The target is molybdenum cofactor biosynthesis protein MoaE from Bdellovibrio.

Target sequence: MGFIHCEITHEVLSPAKSWDLLQNNTQGAIIWFLGNVRDHNEGQKVTAITYEGISVLGENTLKKICEECHDKWGPDLDFVVVHRVGTLLVGETSIIIGVASPHRVAAYESSRYIIEQIKLRLPIWKKEHYASGKEAWLRGNSLNG

Starting minibinder sequence: HMSEEEKIEFMIVMAEKVKTALWALKEGDAKLKEGAKKFISKPSFKEEGKEAGKLDPSFNEAMAELEKYAAQ

Here is the predicted structure of the unmutated complex.
């Protein structure tokens, strides 16, 4: 079975550290997705996003999603999925998803699946902070809600 | 000061937090229960619970149920 690293952390995310975790000479393809905090949403200037969650629940959910990829596209896939929580400034990275595979088709399919399942299942809530000083919780992915 | 739409979104998100934490406290293993207890003990979450109860008093019962399971 391939390597799975799933983490919910308050620490600043490092693409370089995530890259080091996926180093495996048996793998031919690596796909990366980075989600960054943008400076706007629907015409409002954003200054920060606060992410919250129950870290153990988030890590369990991410691990289950990665294990489903092993069932679907084979056992030789390696995964790194790291989501930052706390208050992030514009330009900071909130999520890193890395998939390493012997073959690029499985890497692409797994990467897409993980992103889509995170949107549906990962119980991390976000609050946007605006330049006006206002704040708004955004309806994230609904957990059956 | 929140607009009516902002209040609706706040209440939806708060309901999701309460539902998720309650499930974790009731059904979770020891590690997940501990994580949920830590989450609901945050001052920010407690303040949000008070705000939700002002907007919809039925949330006061939901918050009390959450505290009940956290004490077990």
């Amino acid at each position: 079975m391939g390597f799975i690293h799933c983490e919910i952390t308050h620490e600043v995310l490092s693409p370089a550290k995530s890259w080091d975790l996926l180093q495996n000479n048996t793998q031919g393809a690596i796909i990366w997705f980075l989600g960054n905090v943008r400076d706007h949403n629907e015409g409002q200037k954003v200054t920060a996003i606060t992410y919250e969650g129950i870290s153990v629940l988030g890590e369990n959910t991410l691990k289950k999603i990665c294990e489903e990829c092993h069932d679907k596209w084979g056992p030789d896939l390696d995964f790194v999925v790291v989501h930052r929580v706390g208050t992030l400034l514009v330009g900071e990275t909130s999520i890193i998803i890395g998939v390493a595979s012997p073959h690029r088709v499985a890497a692409y399919e797994s990467s897409r699946y993980i992103i889509e399942q995170i949107k549906l299942r990962l119980p991390i809530w976000k609050k946007e902070h605006y330049a006006s000083g206002k704040e708004a919780w955004l309806r994230g992915n609904s957990l059956n809600g | 000061h929140m607009s009516e739409e902002e209040k609706i979104e706040f209440m939806i998100v708060m309901a999701e937090k309460v539902k998720t934490a309650l499930w974790a406290l009731k059904e979770g293993d020891a590690k997940l229960k501990e994580g949920a207890k830590k989450f609901i003990s945050k001052p920010s979450f407690k303040e949000e619970g008070k705000e939700a109860g002002k907007l919809d008093p039925s949330f006061n019962e939901a918050m009390a149920e959450l505290e009940k399971y956290a004490a077990q």

All structures here are predicted, and every effect on binding is computed from them rather than measured.

Trial 1. With E to Q at position 16 in place, the target is predicted to be engaged better than by the starting design. E16, in the binder's first helix, lies against target W125. Q16 keeps that contact and adds a hydrogen bond to the tryptophan. A neutral amide of similar size probably suits this aromatic surface because it costs less to withdraw from water than a carboxylate. The variant becomes the incumbent.

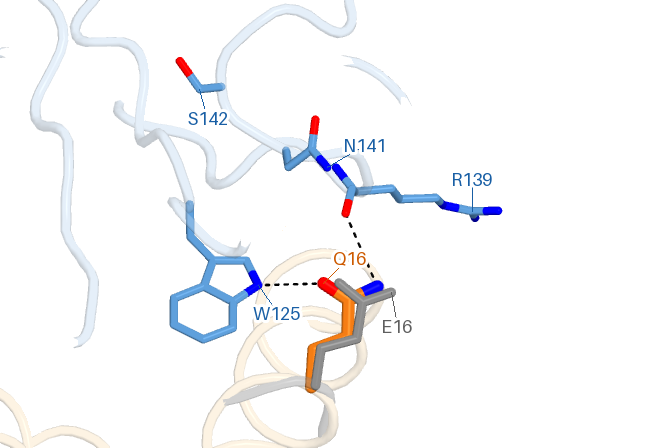
E to Q at position 16, with the old side chain in gray, the new one in orange, and target W125, R139, N141 and S142 in blue. Dashes in these pictures mark polar contacts in a single prediction; only those that persist from model to model count as bonds in the text.

Trial 2. After E to D at position 9, modelled binding is better than that of the incumbent. Both acids reach from helix 1 to rest against target R139 and form a salt bridge with it. Elsewhere, binder F39 loses contact with target W125. The shorter side chain may give up less freedom on binding, but the contacts do not explain the gain. D9 is carried forward.

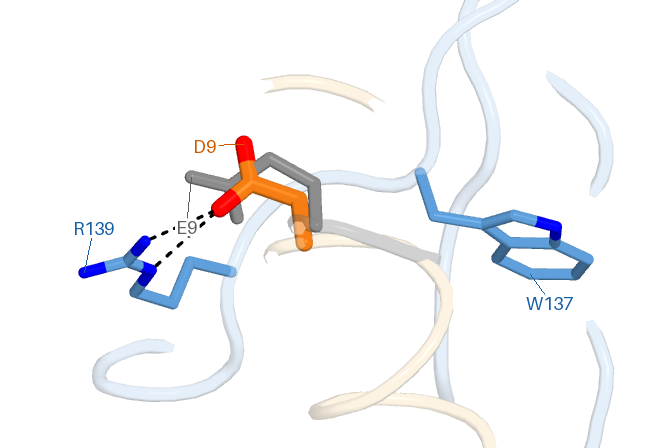
E to D at position 9, with target W137 and R139.

Trial 3. Entry for K to E at position 31. Predicted verdict: an equivalent binder. This helix 2 residue leans on target V56 whichever charge it carries, which suggests that the valine meets the hydrocarbon stem common to both side chains. The incumbent stays.

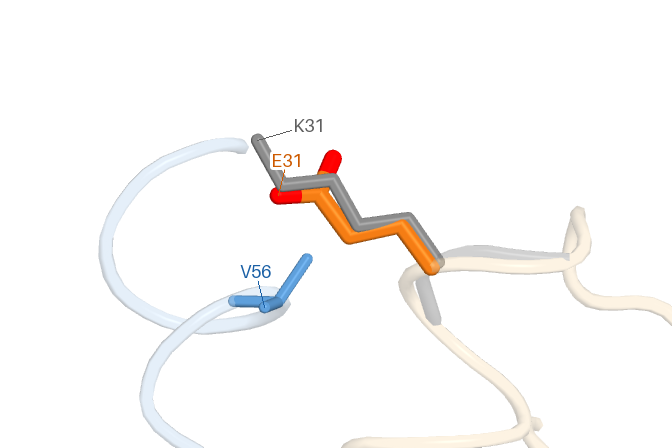
K to E at position 31, beside target V56.

Trial 4. If L changes to A at position 32, affinity is expected to fall sharply. From helix 2, L32 covers V56 and L57 on a target helix, whereas alanine hardly reaches them. Binder A24 picks up contact with target L57, apparently too little to compensate. This hydrophobic patch seems to need a substantial nonpolar partner, and L32 is retained.

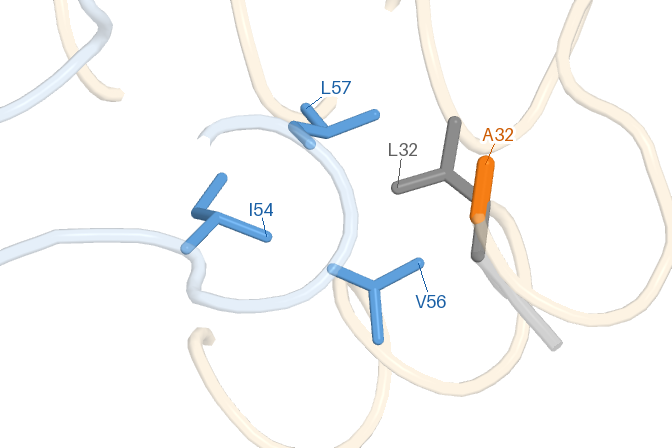
L to A at position 32, with target I54, V56 and L57.

Trial 5. Versus the incumbent, A to F at position 21 is predicted to bind worse. A21, in helix 1, only grazes target I54. Phenylalanine presses against target I54 and W125, and binder F10 gains contact with target W137. The added contacts do not account for a loss, though the ring may crowd a space suited to a methyl group. The mutation is dropped.

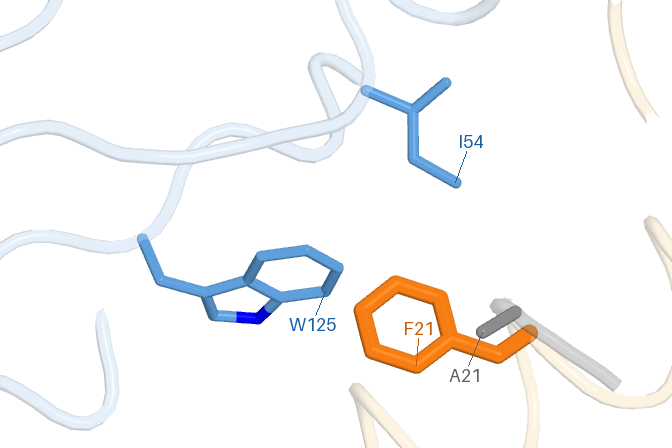
A to F at position 21, with target I54 and W125.

Trial 6. With F to T at position 39, computed binding worsens greatly. The F39 ring extends from helix 2 onto G53 and I54 in a target loop. The threonine variant cannot be placed reliably on the target, so its contacts are unknown. Glycine leaves the backbone open to a flat ring, and a short, polar, branched side chain is plausibly a poor replacement. F39 stays.

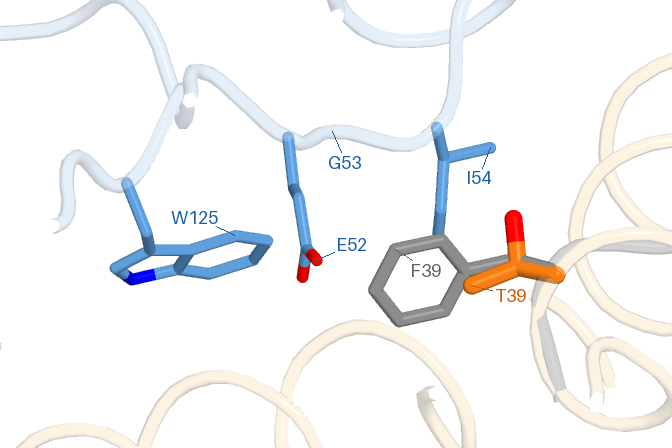
F to T at position 39, with the variant overlaid on the earlier design's pose beside target E52, G53, I54 and W125.

Trial 7. With H to L at position 1 in place, the target is engaged about as well as by the incumbent in the prediction. Either residue, in the binder's N-terminal loop, merely brushes target K134, so the leucine probably has little to bury itself against. Binder F39 regains target W125 without evident benefit. The mutation is not kept.

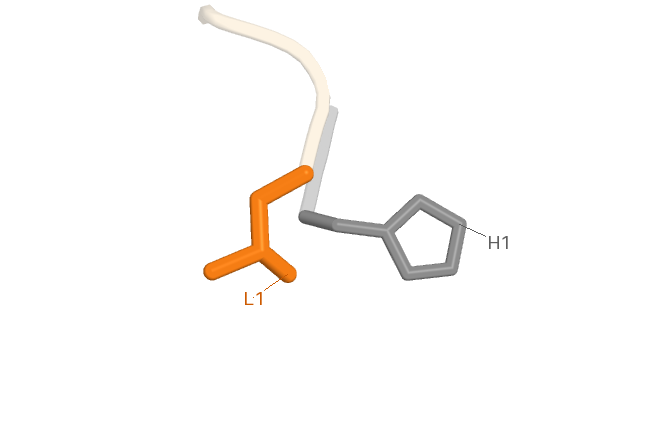
H to L at position 1, with no target residue near enough to draw.

Trial 8. After V to F at position 13, predicted binding is far worse than that of the incumbent. V13, in helix 1, nestles against W125 and W137, both on target strands. Phenylalanine keeps them and also reaches target L138 and R139. However, binder E6 loses its salt bridge to target K134, and binder D9 and I12 no longer lie snugly against target R139. The larger ring likely wedges the early part of the helix away from the target. V13 is retained.

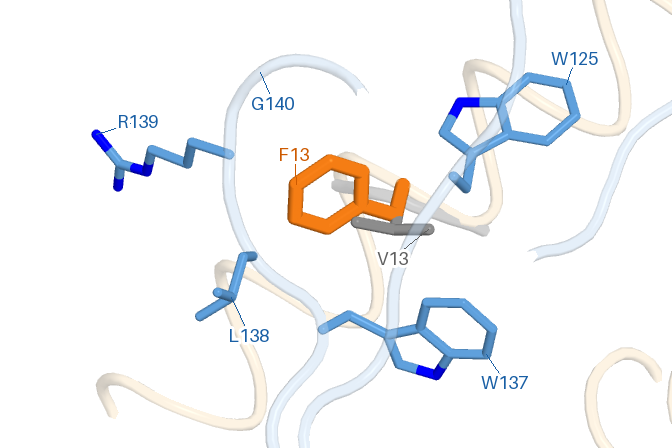
V to F at position 13, with target W125, W137, L138, R139 and G140.

Trial 9. Entry for G to A at position 49. Computed verdict: an equivalent binder. Neither residue makes lasting contact with the target from this site in helix 3. Alanine generally favors a helix more than glycine does, but no such advantage shows here. The incumbent is unchanged.

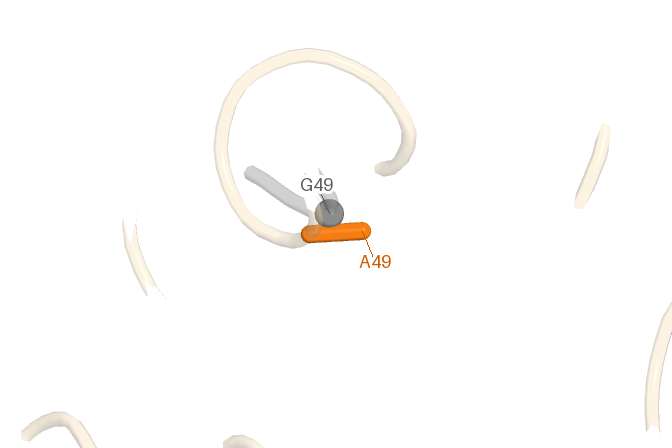
G to A at position 49, with no target residue in drawing range.

Trial 10. Given S to T at position 3 and K to E at position 31, affinity is expected to stay put. Position 3 lies in a binder loop and has no consistent target partner before or after, while E31 meets target V56 as the lysine does. Binder F10 and F39 gain contact with target W137 and W125 respectively, and binder L32 slips off target V56. These shifts may cancel or may simply be minor. Neither mutation is adopted from this trial.

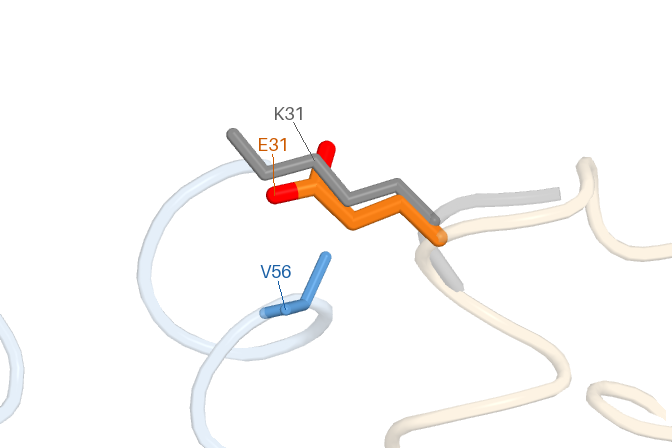
K to E at position 31, shown with target V56.

Trial 11. Versus the incumbent, the pair E to D at position 6 and I to V at position 12 is modelled to bind about equally well. Each mutation removes a carbon from a helix 1 side chain while preserving its character. D6 still forms the salt bridge to target K134, V12 still rests on target R139, and binder F39 recovers target W125. Both sites appear to tolerate modest shortening. The incumbent keeps E6 and I12.

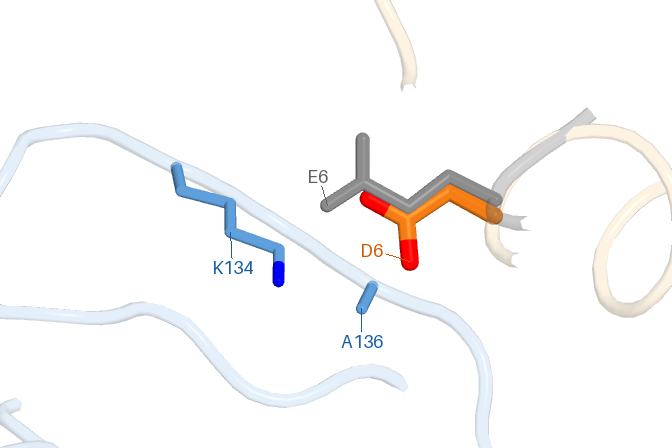
E to D at position 6, with target K134 and A136.

Trial 12. With A to V at position 36, predicted binding worsens. A36, in helix 2, is at the edge of contact with target I54. Valine sits firmly against it, and binder F10 gains target W137. The contacts alone do not explain the decline. Valine may be too bulky for the site, and its branching next to the backbone is also less favorable in a helix. A36 stays.

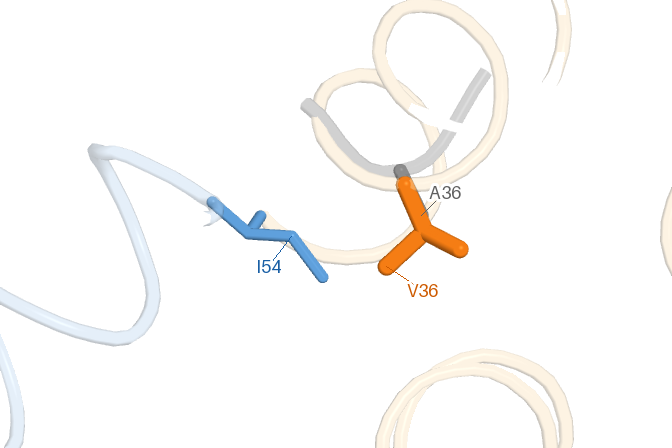
A to V at position 36, beside target I54.

Trial 13. With D to N at position 9 and K to E at position 31 in place, the target is predicted to be engaged better than by the incumbent. N9 stays against target R139 but gives up the salt bridge, and E31 keeps the contact with target V56. Binder F10 and F39 settle onto target W137 and W125 respectively, though they also do so in trial 10 without benefit. Since E31 alone makes no clear difference in trial 3, the comparison points to N9, at least in the company of E31. The salt bridge at position 9 seems dispensable. Both mutations enter the incumbent.

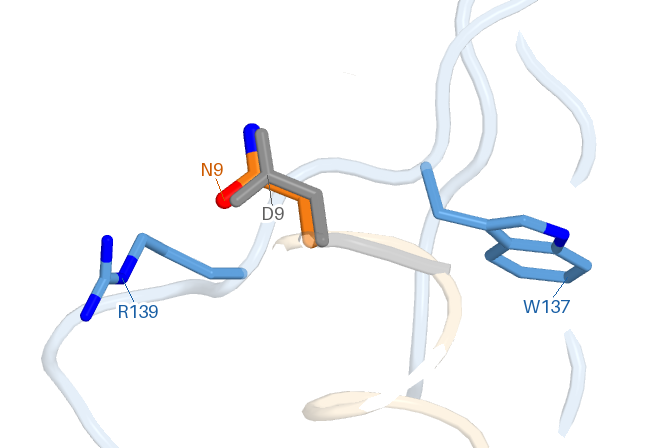
D to N at position 9, with target W137 and R139.

Trial 14. After F to H at position 39, computed binding is worse than that of the incumbent. F39 spans target G53, I54 and W125. Histidine keeps G53 and I54, trades W125 for E52, and hydrogen bonds to both E52 and the G53 backbone. Those bonds probably fail to repay the cost of burying a polar ring and leaving the tryptophan. Together with the threonine result, this suggests a preference for a large nonpolar side chain. F39 is retained.

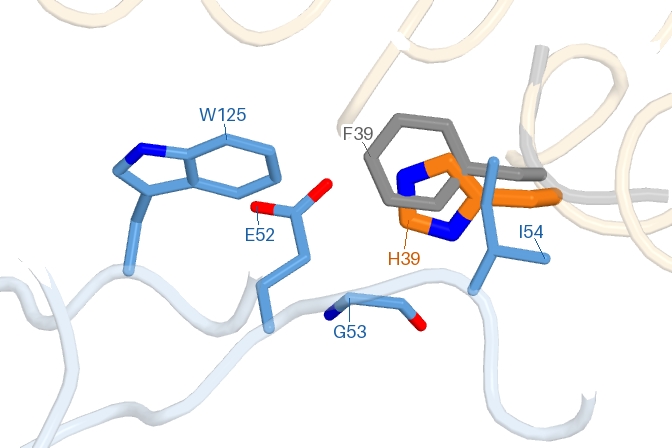
F to H at position 39, with target E52, G53, I54 and W125.

Trial 15. Entry for N to F at position 9 together with E to Q at position 48. Predicted verdict: an equivalent binder. In helix 3, E48 holds a negative charge near target E52, and Q48 replaces that pairing with a hydrogen bond. Meanwhile F9 leaves target R139 and only skims target W137, and binder I12 loses R139 too. A gain at position 48 may offset a loss at position 9, but neither mutation is tested alone. The incumbent stands.

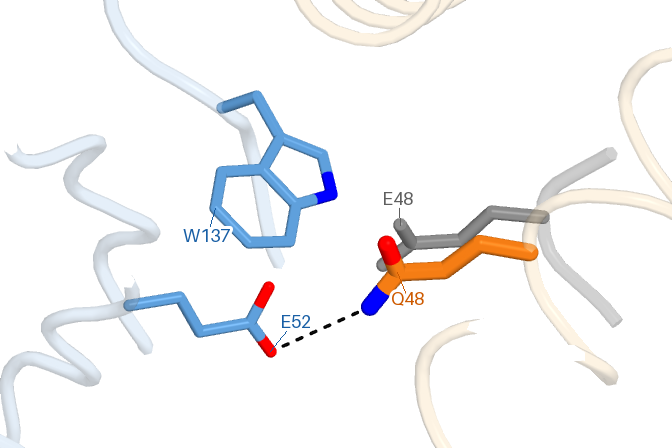
E to Q at position 48, with target E52 and W137.

Trial 16. If A changes to L at position 36, affinity is expected to drop steeply. Despite its size, leucine makes only the same marginal contact with target I54 as alanine, and binder F10 loses target W137. These changes say little about so large a loss. Leucine suits helices well, so bulk is the likelier problem it shares with valine, perhaps through disturbing how helix 2 sits. A36 is kept.

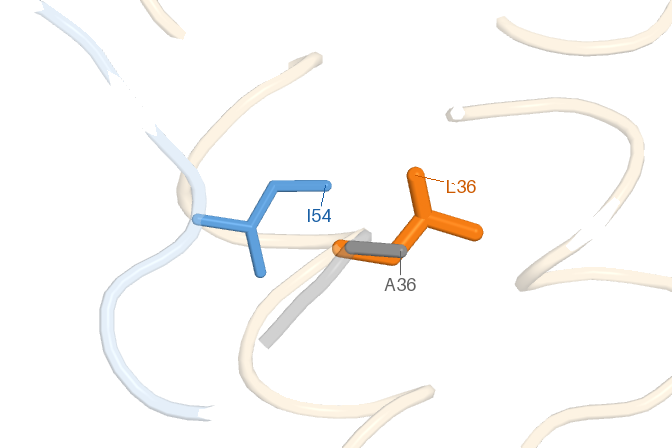
A to L at position 36, beside target I54.

The best design is the one from trial 13. Relative to the start it carries E to N at position 9, E to Q at position 16 and K to E at position 31. It is predicted to bind far better than the starting design, and its interface is modelled with confidence.

Final sequence: HMSEEEKINFMIVMAQKVKTALWALKEGDAELKEGAKKFISKPSFKEEGKEAGKLDPSFNEAMAELEKYAAQ

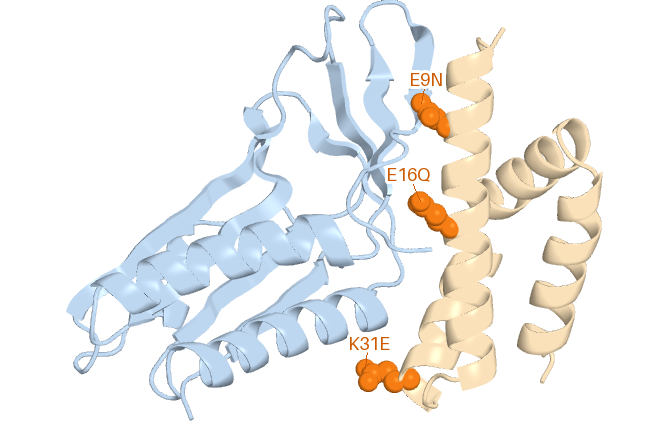
The whole final complex, with the target in pale blue, the binder in pale orange, and side chains that differ from the start as orange spheres.

The predictions favor a binder that covers target W125 and W137 and the hydrophobic patch of I54, V56 and L57. Helix 1 meets the tryptophans through F10, V13, Q16, K17 and T20, and does best with a compact nonpolar residue at 13 and a neutral, hydrogen-bonding amide at 16. Helix 2 needs large hydrophobic side chains, with leucine favored at 32 and phenylalanine at 39, while position 31 accepts either charge.

Around this core, binder K17 pairs with target E52, an acid at binder position 6 pairs with target K134, and binder N9 and I12 lie along target R139 with no apparent need for a salt bridge. Whether removing the charge of binder E48 helps remains open. The predictions argue against trimming position 32 to alanine, putting polar residues at 39, and adding bulk at 13, 21 or 36, even where the larger side chain touches more of the target.